A glutamate, flanked in its loop by a tyrosine and an arginine, marks one edge of the site on this target, a GFA family protein from Phenylobacterium sp. The rest of the site takes in strands bearing hydrophobic side chains and another acidic loop. The binder is a 75-residue minibinder with three helices.

Target sequence: MKKTYHGSCHCQAVAFEVDLDLQAGTSKCDCSFCTKNRYWKAFAQAKDVRVLQGQDQLTDYQWGPKHLHLWFCKHCGARPYGTGELEELGGAFYAINLACLDDLAPEEWVAAPVFVMDGRHGEYEREADVRGHL

Starting binder sequence: GPLSEERKERRVELLRRRIERLREAFGLGDTEAAVEAAAELLRRILERYPDLNPHFAVEAAYMRANQVYMEAARQ

Structure prediction before any mutation:
């Protein structure tokens, strides 16, 4: 069942709400981006996200074909979420950084199913063999 | 360039196996509908967005599978 979580960057310039059912799954990846940014995430459709303040305080990072907006706070550097748009997902979507959810209890977080992708080898559909450092 | 049809189907088959193993490991029930929804979504994304980093496509498909399972479990 979905629950409303409240999230923010570290300096609070960015604040949002998101409705998530963490039992629907979370993900990590050992690709260079997720490793450098400690990006343990959950997916949400735009209808389940409410940006309360600070979208204009986020800096847009993109690379490659630039399908995704990997936002970070220009003041404190925290990455509350990324965004993109895919018709197959009902339009706009968010990749929520779970570390930015202020009311996510640690016990609740570690109990959620997690899919750790082997992005180091470009084999995202496979589980990474080594994950203790993520 | 875009992935060949063979590489797309390989990614889909590997995703199917991974979803089945993860759901069995967590004690979740019948996964067939969830696996099919994830496979269909992954195939469509890879076909329509050939330059999209597969990372996101696979993640979205995995989340779709779990969503379908959770909806069915409420029945």
């Amino acid at each position: 069942m979905k629950k409303t979580y409240h999230g923010s960057c570290h300096c609070q310039a960015v604040a949002f709400e998101v409705d998530l059912d963490l039992q629907a799954g979370t993900s990590k990846c050992d690709c260079s981006f997720c490793t450098k940014n400690r990006y343990w995430k959950a997916f949400a459709q735009a209808k389940d996200v409410r940006v309360l303040q600070g979208q204009d305080q986020l800096t847009d990072y993109q690379w490659g074909p630039k399908h995704l907006h990997l936002w970070f706070c220009k003041h404190c550097g925290a990455r509350p979420y990324g965004t993109g748009e895919l018709e197959e997902l009902g339009g706009a979507f968010y990749a929520i950084n779970l570390a930015c959810l202020d009311d996510l209890a640690p016990e609740e977080w570690v109990a959620a199913p997690v899919f750790v992708m082997d992005g180091r080898h470009g084999e995202y559909e496979r589980e990474a063999d080594v994950r203790g450092h993520l | 360039g875009p992935l060949s049809e063979e590489r797309k189907e390989r990614r889909v088959e590997l995703l199917r196996r991974r979803i089945e193993r993860l759901r069995e490991a967590f004690g979740l029930g019948d996964t067939e509908a969830a696996v099919e929804a994830a496979a269909e979504l992954l195939r469509r994304i890879l076909e329509r967005y050939p330059d999209l980093n597969p990372h996101f496509a696979v993640e979205a498909a995995y989340m779709r599978a779990n969503q379908v399972y959770m909806e069915a479990a409420r029945q």

All structures and binding effects here are computed, so they are plausible estimates rather than measurements. Each step applies one or more swaps to the parent, the best binder up to that point, and is compared with it.

## Step 1: positions 45, 49 and 66

According to the structural model, p.Ile45Arg + p.Tyr49Lys + p.Asn66His decreases binding. In the parent, Ile45 of helix 2 lies against target Glu88, and loop residue Tyr49 touches target Leu86 and hydrogen-bonds to Glu88 and the Glu87 backbone. Binder Asn66, in helix 3, bonds to the backbone of target Ala24. The variant cannot be placed reliably, so its contacts are unknown. Added positive charge near an acidic loop may not compensate for disturbing these fitted interactions. The parent stays.

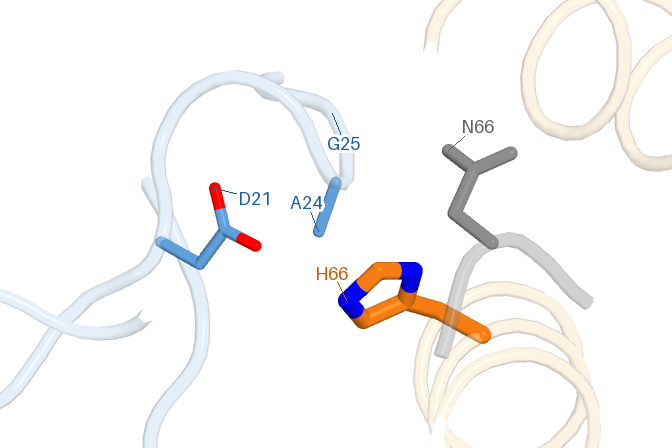
The p.Asn66His swap near target Asp21, Ala24 and Gly25, with the old side chain gray, the new one orange and target residues blue. Throughout, dashed lines are the polar contacts of just the one model drawn; the text counts only contacts that most of the models share.

## Step 2: positions 14, 18 and 59

Predicted binding with p.Leu14Phe + p.Arg18Met + p.Glu59Asn improves. In helix 1, Leu14 touched only target Glu125, whereas Phe14 spreads across target Met117 and the stretch from Tyr124 to Glu127. Binder Met18 keeps the contact with target Phe115 but lacks arginine's salt bridge to Glu127. In helix 3, Asn59 gives up the salt bridge to target Lys41 and meets Phe43.

The pose shifts, and binder Arg7 and Arg10 replace Arg11 in pairing with target Glu125. Broader packing may outweigh the lost charge pairs, though no swap can be credited alone. This variant becomes the parent.

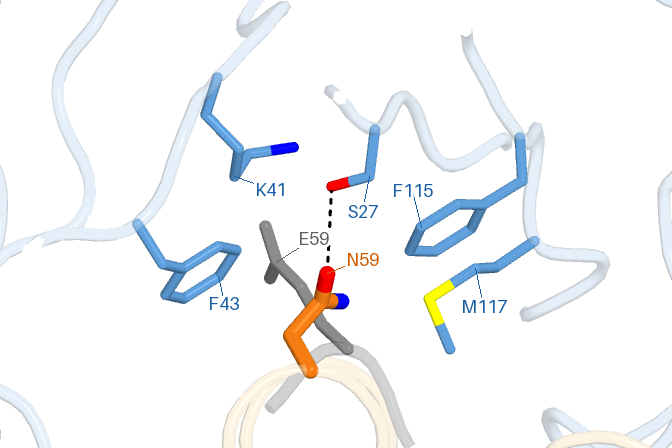
The p.Glu59Asn swap with target Ser27, Lys41, Phe43, Phe115 and Met117.

## Step 3: position 14

Binding is evaluated for p.Phe14Met, which is predicted neither to help nor to hurt. Methionine loses the ring's contact with target Tyr124 but still covers Met117 and Glu125 through Glu127. A flexible hydrophobic chain appears to serve as well as an aromatic one. The parent keeps Phe14.

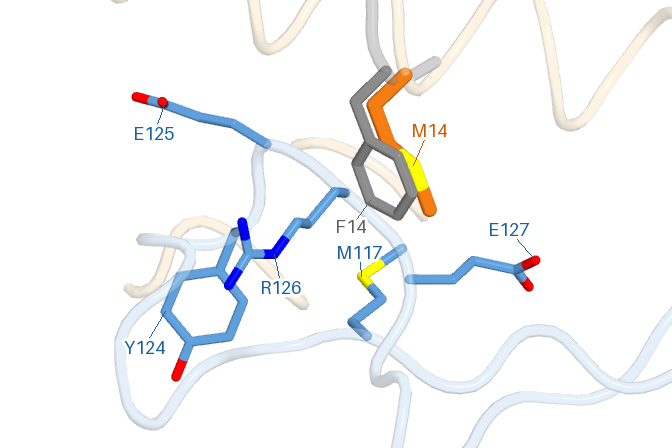
The p.Phe14Met swap beside target Met117 and Tyr124 through Glu127.

## Step 4: position 60

Predicted binding after p.Ala60Met is on par with that of the parent. Binder Ala60, in helix 3, touches target Leu89, and methionine extends to Phe43, Leu86 and Phe93 as well. The hydrophobic patch evidently has room, but the contacts do not explain why filling it brings no gain. Ala60 is retained.

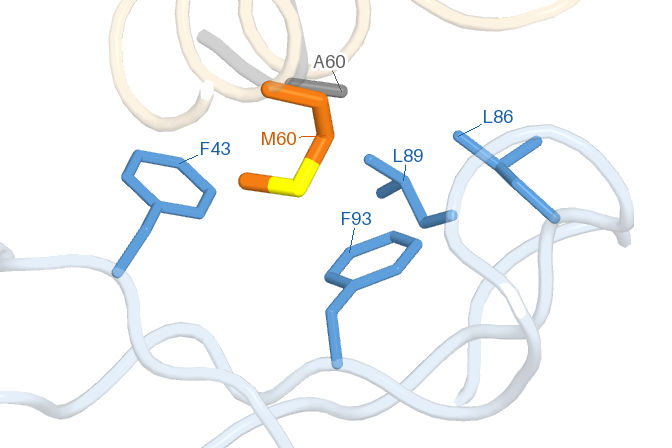
The p.Ala60Met swap among target Phe43, Leu86, Leu89 and Phe93.

## Step 5: positions 14, 18 and 22

In the model, p.Phe14Val + p.Met18Ala + p.Leu22Thr leaves binding essentially unaffected. All three helix 1 side chains shrink. Val14 loses target Met117, Tyr124 and Glu127 but gains Phe115, while binder Ala18 and Thr22 still reach target Phe115 and Pro113, respectively. New contacts elsewhere, including a hydrogen bond from binder Tyr49 to target Glu88, may offset the losses. The parent is unchanged.

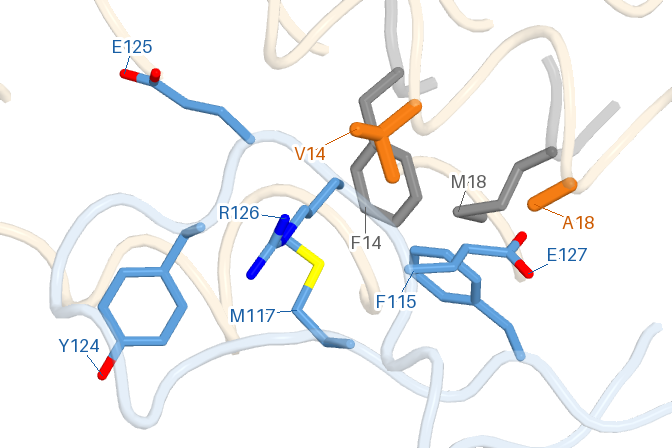
The p.Phe14Val and p.Met18Ala swaps with target Phe115, Met117 and Tyr124 through Glu127.

## Step 6: position 7

Computed binding with p.Arg7Lys holds. Arg7, early in helix 1, forms a salt bridge with target Glu125, whereas lysine only grazes Glu123 and Glu125. The bridge seems dispensable, perhaps because binder Arg10 pairs with the same glutamate in the parent. The swap is not adopted.

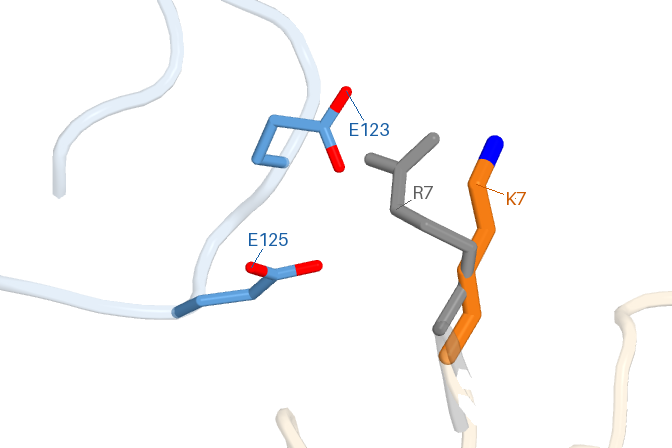
The p.Arg7Lys swap near target Glu123 and Glu125.

## Step 7: position 48

Evaluation of p.Arg48Lys predicts neither benefit nor harm to binding. From helix 2, either side chain forms salt bridges with target Glu87 and Glu88. Positive charge therefore seems to matter more than the group that carries it. Arg48 stays.

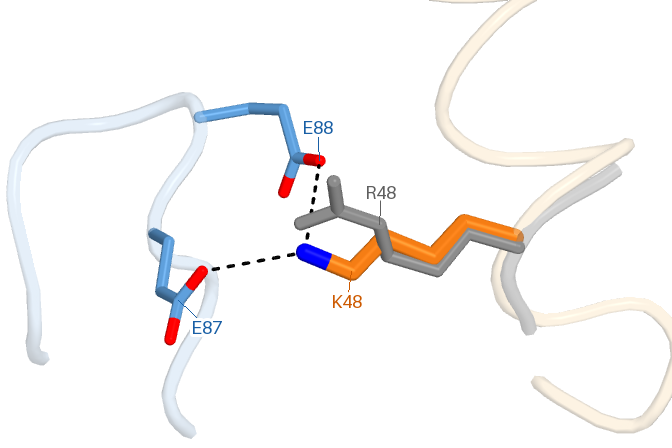
The p.Arg48Lys swap facing target Glu87 and Glu88.

## Step 8: positions 7, 14 and 51

After p.Arg7Trp + p.Phe14Trp + p.Asp51Ser, predicted binding is far worse than the parent's. The swaps replace Arg7, a charge partner of target Glu125, enlarge the ring beside target Met117 and Tyr124, and shorten a binder loop residue that touched target Pro65. No dependable arrangement of the complex emerges. The bulky indoles may crowd helix 1 against the target, but the cause is unresolved. The variant is discarded.

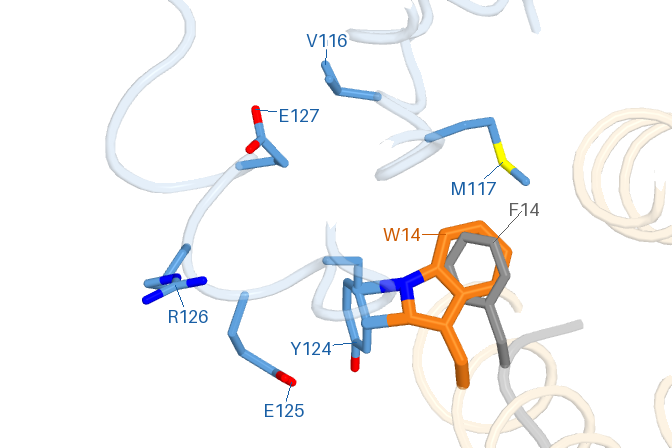
The p.Phe14Trp swap near target Val116, Met117 and Tyr124 through Glu127.

## Step 9: positions 17 and 55

According to the model, p.Arg17His + p.His55Phe leaves binding much as it was. In helix 1, position 17 trades a hydrogen bond to the backbone of target Glu125 for one to Glu127. In the loop before helix 3, Phe55 loses histidine's bond to target Ser27, keeps Cys29, Lys41, Met117 and Tyr124, and adds Phe43. The exchanges appear to balance, and neither swap is kept.

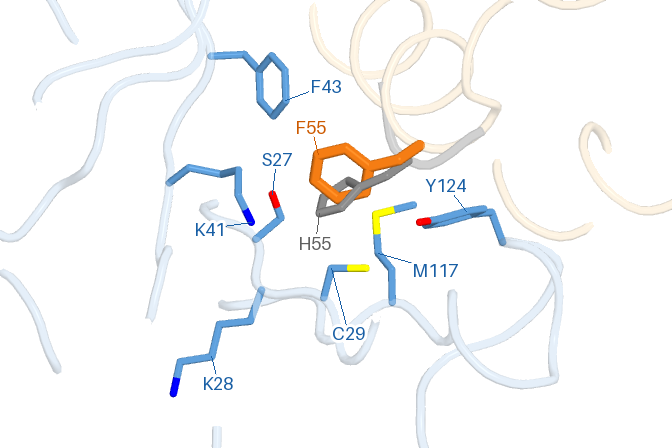
The p.His55Phe swap with target Ser27, Cys29, Lys41, Phe43, Met117 and Tyr124.

## Step 10: position 17

Predicted binding with p.Arg17Thr remains level. The short threonine makes no lasting contact in place of arginine's bond to the backbone of target Glu125. That bond probably contributes little, although binder Met63 also gains a contact with target Gln45. The parent retains Arg17.

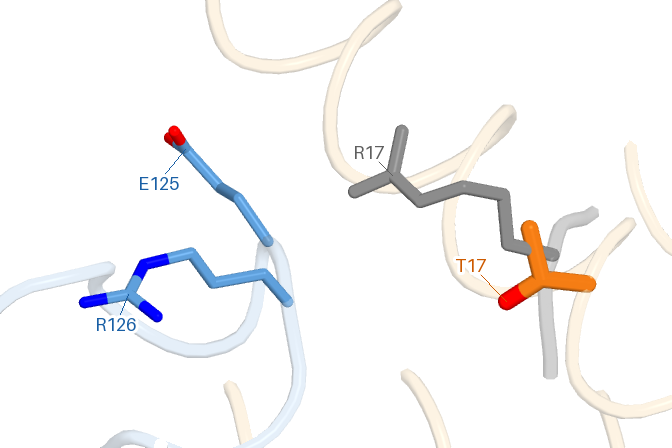
The p.Arg17Thr swap near target Glu125 and Arg126.

## Step 11: positions 14 and 54

Binding is evaluated for p.Phe14Tyr + p.Pro54Val, which is predicted to hurt it. Both Phe14 and the loop residue Pro54 rest against target Tyr124 in the parent, and the variant's position is too uncertain to assign contacts. The added hydroxyl may lack a partner, or the branched valine may distort the loop. These possibilities cannot be separated, and the parent stands.

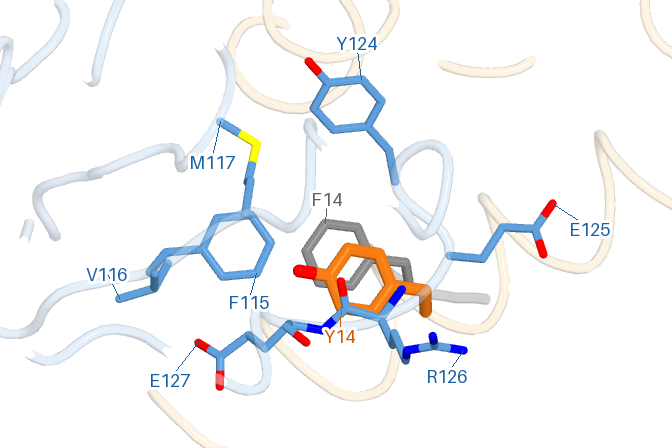
The p.Phe14Tyr swap near target Phe115 through Met117 and Tyr124 through Glu127.

## Step 12: positions 7, 10 and 60

Modelled binding after p.Arg7Pro + p.Arg10Lys + p.Ala60Ser is far below that of the parent. Both binder arginines formed salt bridges with target Glu125, and binder Ala60 touched target Leu89. The model finds no trustworthy placement for the variant. Proline can disrupt a helix, and serine brings a hydroxyl to a hydrophobic patch, so either could contribute. None of the swaps is carried forward.

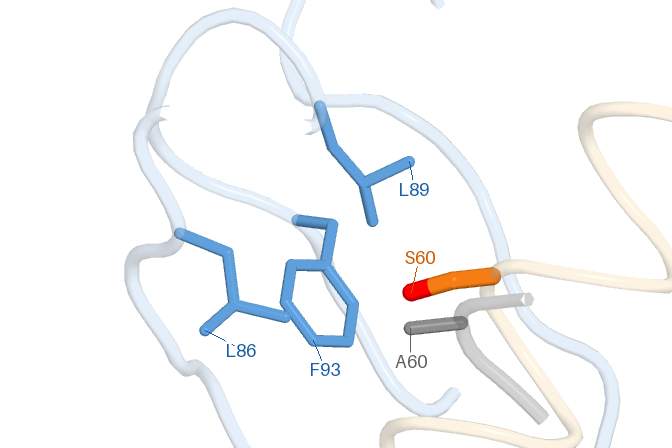
The p.Ala60Ser swap near target Leu86, Leu89 and Phe93, with the variant laid onto the parent's pose.

## Step 13: position 55

According to the structural model, p.His55Pro greatly increases binding. Histidine bonded to target Ser27 and touched Cys29, Lys41, Met117 and Tyr124, while proline touches just Cys31 and Tyr124. The pose shifts, bringing binder Phe56 against target Phe33, and binder Arg11 takes over Arg10's salt bridge to target Glu125.

This single swap accounts for the gain despite its smaller footprint. A compact, rigid residue may shape the loop so that the neighbouring phenylalanine seats better. The variant becomes the parent.

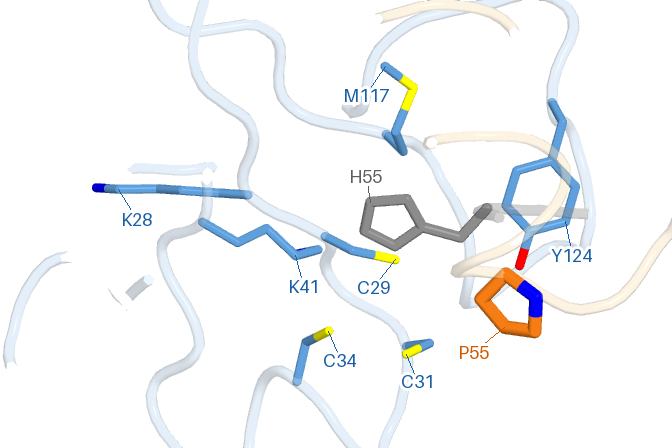
The p.His55Pro swap with target Cys29, Cys31, Cys34, Lys41, Met117 and Tyr124.

## Step 14: positions 55 and 64

Predicted binding with p.Pro55Gln + p.Arg64Leu worsens sharply. Gln55 leaves target Cys31 for histidine's former surroundings, touching Cys29, Met117 and Tyr124 and bonding to Lys41. In helix 3, Leu64 keeps target Leu89 but loses Gln45, and binder Arg11 loses its bridge to target Glu125. The result fits a preference for proline at 55, although the second swap may share the cost. The parent stays.

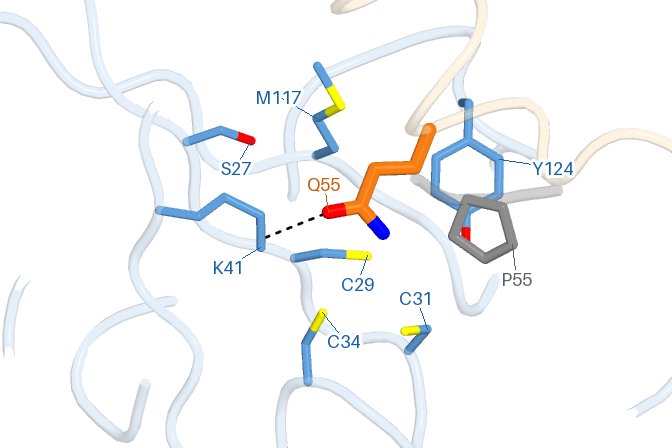
The p.Pro55Gln swap with target Cys29, Cys31, Lys41, Met117 and Tyr124.

## Step 15: positions 54 and 59

Evaluation of p.Pro54Gly + p.Asn59Glu predicts that the pair helps binding. Position 54 only skims the target as either residue. Glu59, the starting residue restored, keeps asparagine's hydrogen bond to target Ser27 and its contacts with Phe43 and Met117, and adds a salt bridge to Lys41. That charge pair is a plausible source of the gain, but glycine may also relax the loop beside binder Pro55. Both swaps enter the parent.

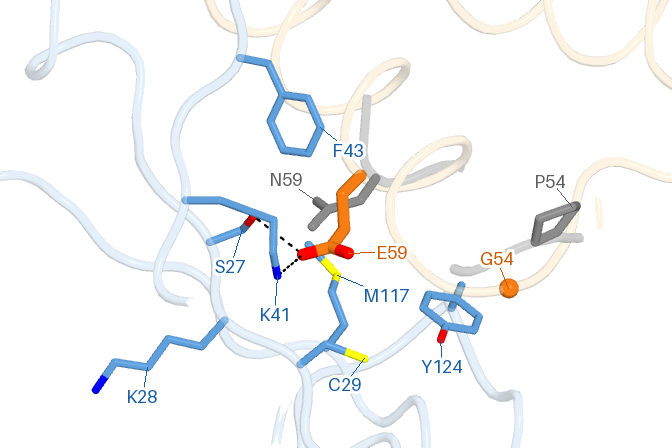
The p.Asn59Glu and p.Pro54Gly swaps with target Ser27, Lys41, Phe43, Met117 and Tyr124.

## Step 16: positions 59, 62 and 63

After p.Glu59Leu + p.Tyr62Ile + p.Met63Trp, computed binding is much poorer than the parent's. All three lie in helix 3. Leu59 still touches target Phe43 and Met117 but cannot bond to Ser27 or pair with Lys41. Binder Ile62 scarcely reaches target Tyr124, whereas tyrosine bonded to its backbone and also touched Met117. Binder Trp63 adds target Ala24 to methionine's contacts. Extra hydrophobic bulk apparently cannot replace the polar interactions, and the variant is dropped.

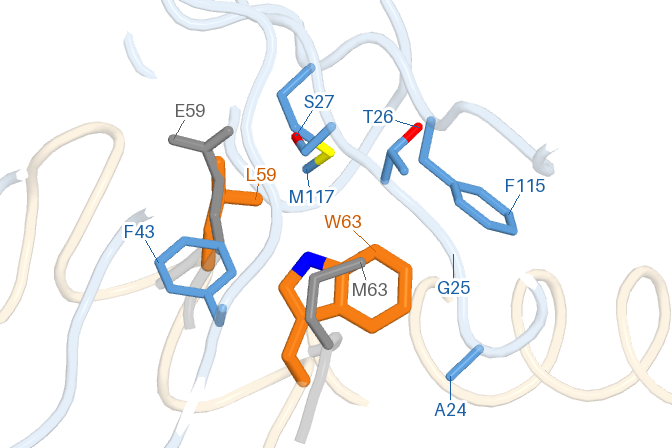
The p.Met63Trp and p.Glu59Leu swaps with target Ala24 through Ser27, Phe43, Phe115 and Met117.

## Step 17: position 53

In the model, p.Asn53Asp has no appreciable effect on binding. This loop asparagine only brushes target Gly122 and Tyr124, and aspartate remains just as peripheral, near Tyr124. The new charge appears to find no partner, and Asn53 is kept.

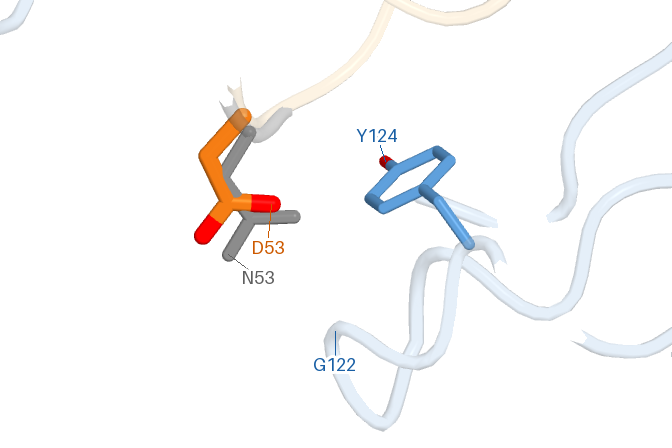
The p.Asn53Asp swap near target Gly122 and Tyr124.

## Step 18: position 54

Predicted binding with p.Gly54Met holds. Where glycine hardly met the target, methionine reaches target Pro65 and Leu68, and binder Asn53 gains a bond to the backbone of target Gly122. These contacts bring no net benefit, but the result suggests that glycine's flexibility is not essential. The parent is unchanged.

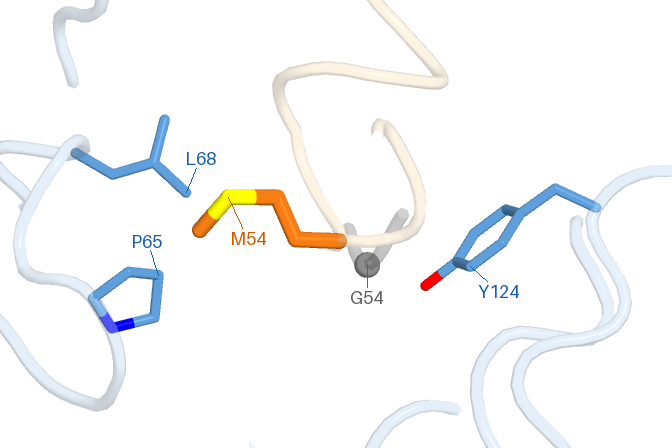
The p.Gly54Met swap with target Pro65, Leu68 and Tyr124.

## The final design

The best design is the product of step 15, carrying p.Leu14Phe + p.Arg18Met + p.Pro54Gly + p.His55Pro relative to the start. Its interface is modelled with confidence, and its predicted binding is far better than that of the starting binder.

Final binder sequence: GPLSEERKERRVEFLRRMIERLREAFGLGDTEAAVEAAAELLRRILERYPDLNGPFAVEAAYMRANQVYMEAARQ

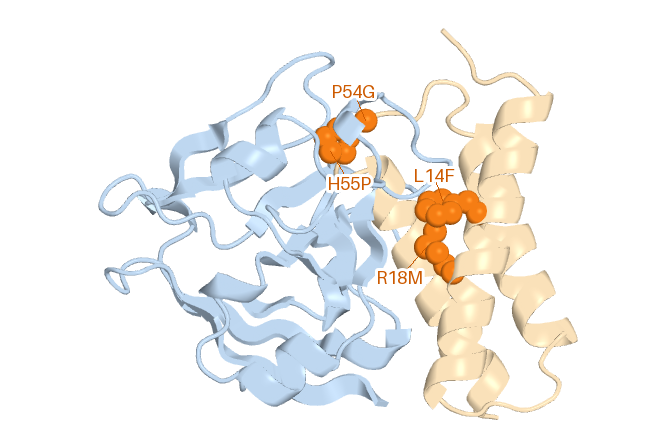
The whole final complex, with the target pale blue, the binder pale orange and side chains that differ from the start as orange spheres.

## What the predictions favor

The clearest preference is for proline at binder position 55, against target Cys31 and Trp63. Beside it, Phe56 occupies a largely hydrophobic pocket that includes target Phe33, Tyr39, Leu68 and Leu70, although this phenylalanine is never varied. In helix 3, the predictions favor glutamate at 59 for target Lys41 and Ser27, together with Tyr62 against target Tyr124 and Met63 against target Phe43 and Phe115. That evidence comes from combined swaps.

In helix 1, position 14 suits a hydrophobic residue such as phenylalanine or methionine. Basic binder side chains complement the target's acidic loops, with Arg7 and Arg11 at Glu125 and arginine or lysine at 48 near Glu87 and Glu88. Binder positions 17, 53 and 54 allow some latitude, and methionine at 54 or 60 adds contact without predicted gain.

The predictions argue against giving up Pro55 or trading the polar contacts of helix 3 for bulk. Tryptophan or tyrosine at 14, proline within helix 1, and basic residues at 45 and 49 also warrant caution, though each appears only alongside other swaps.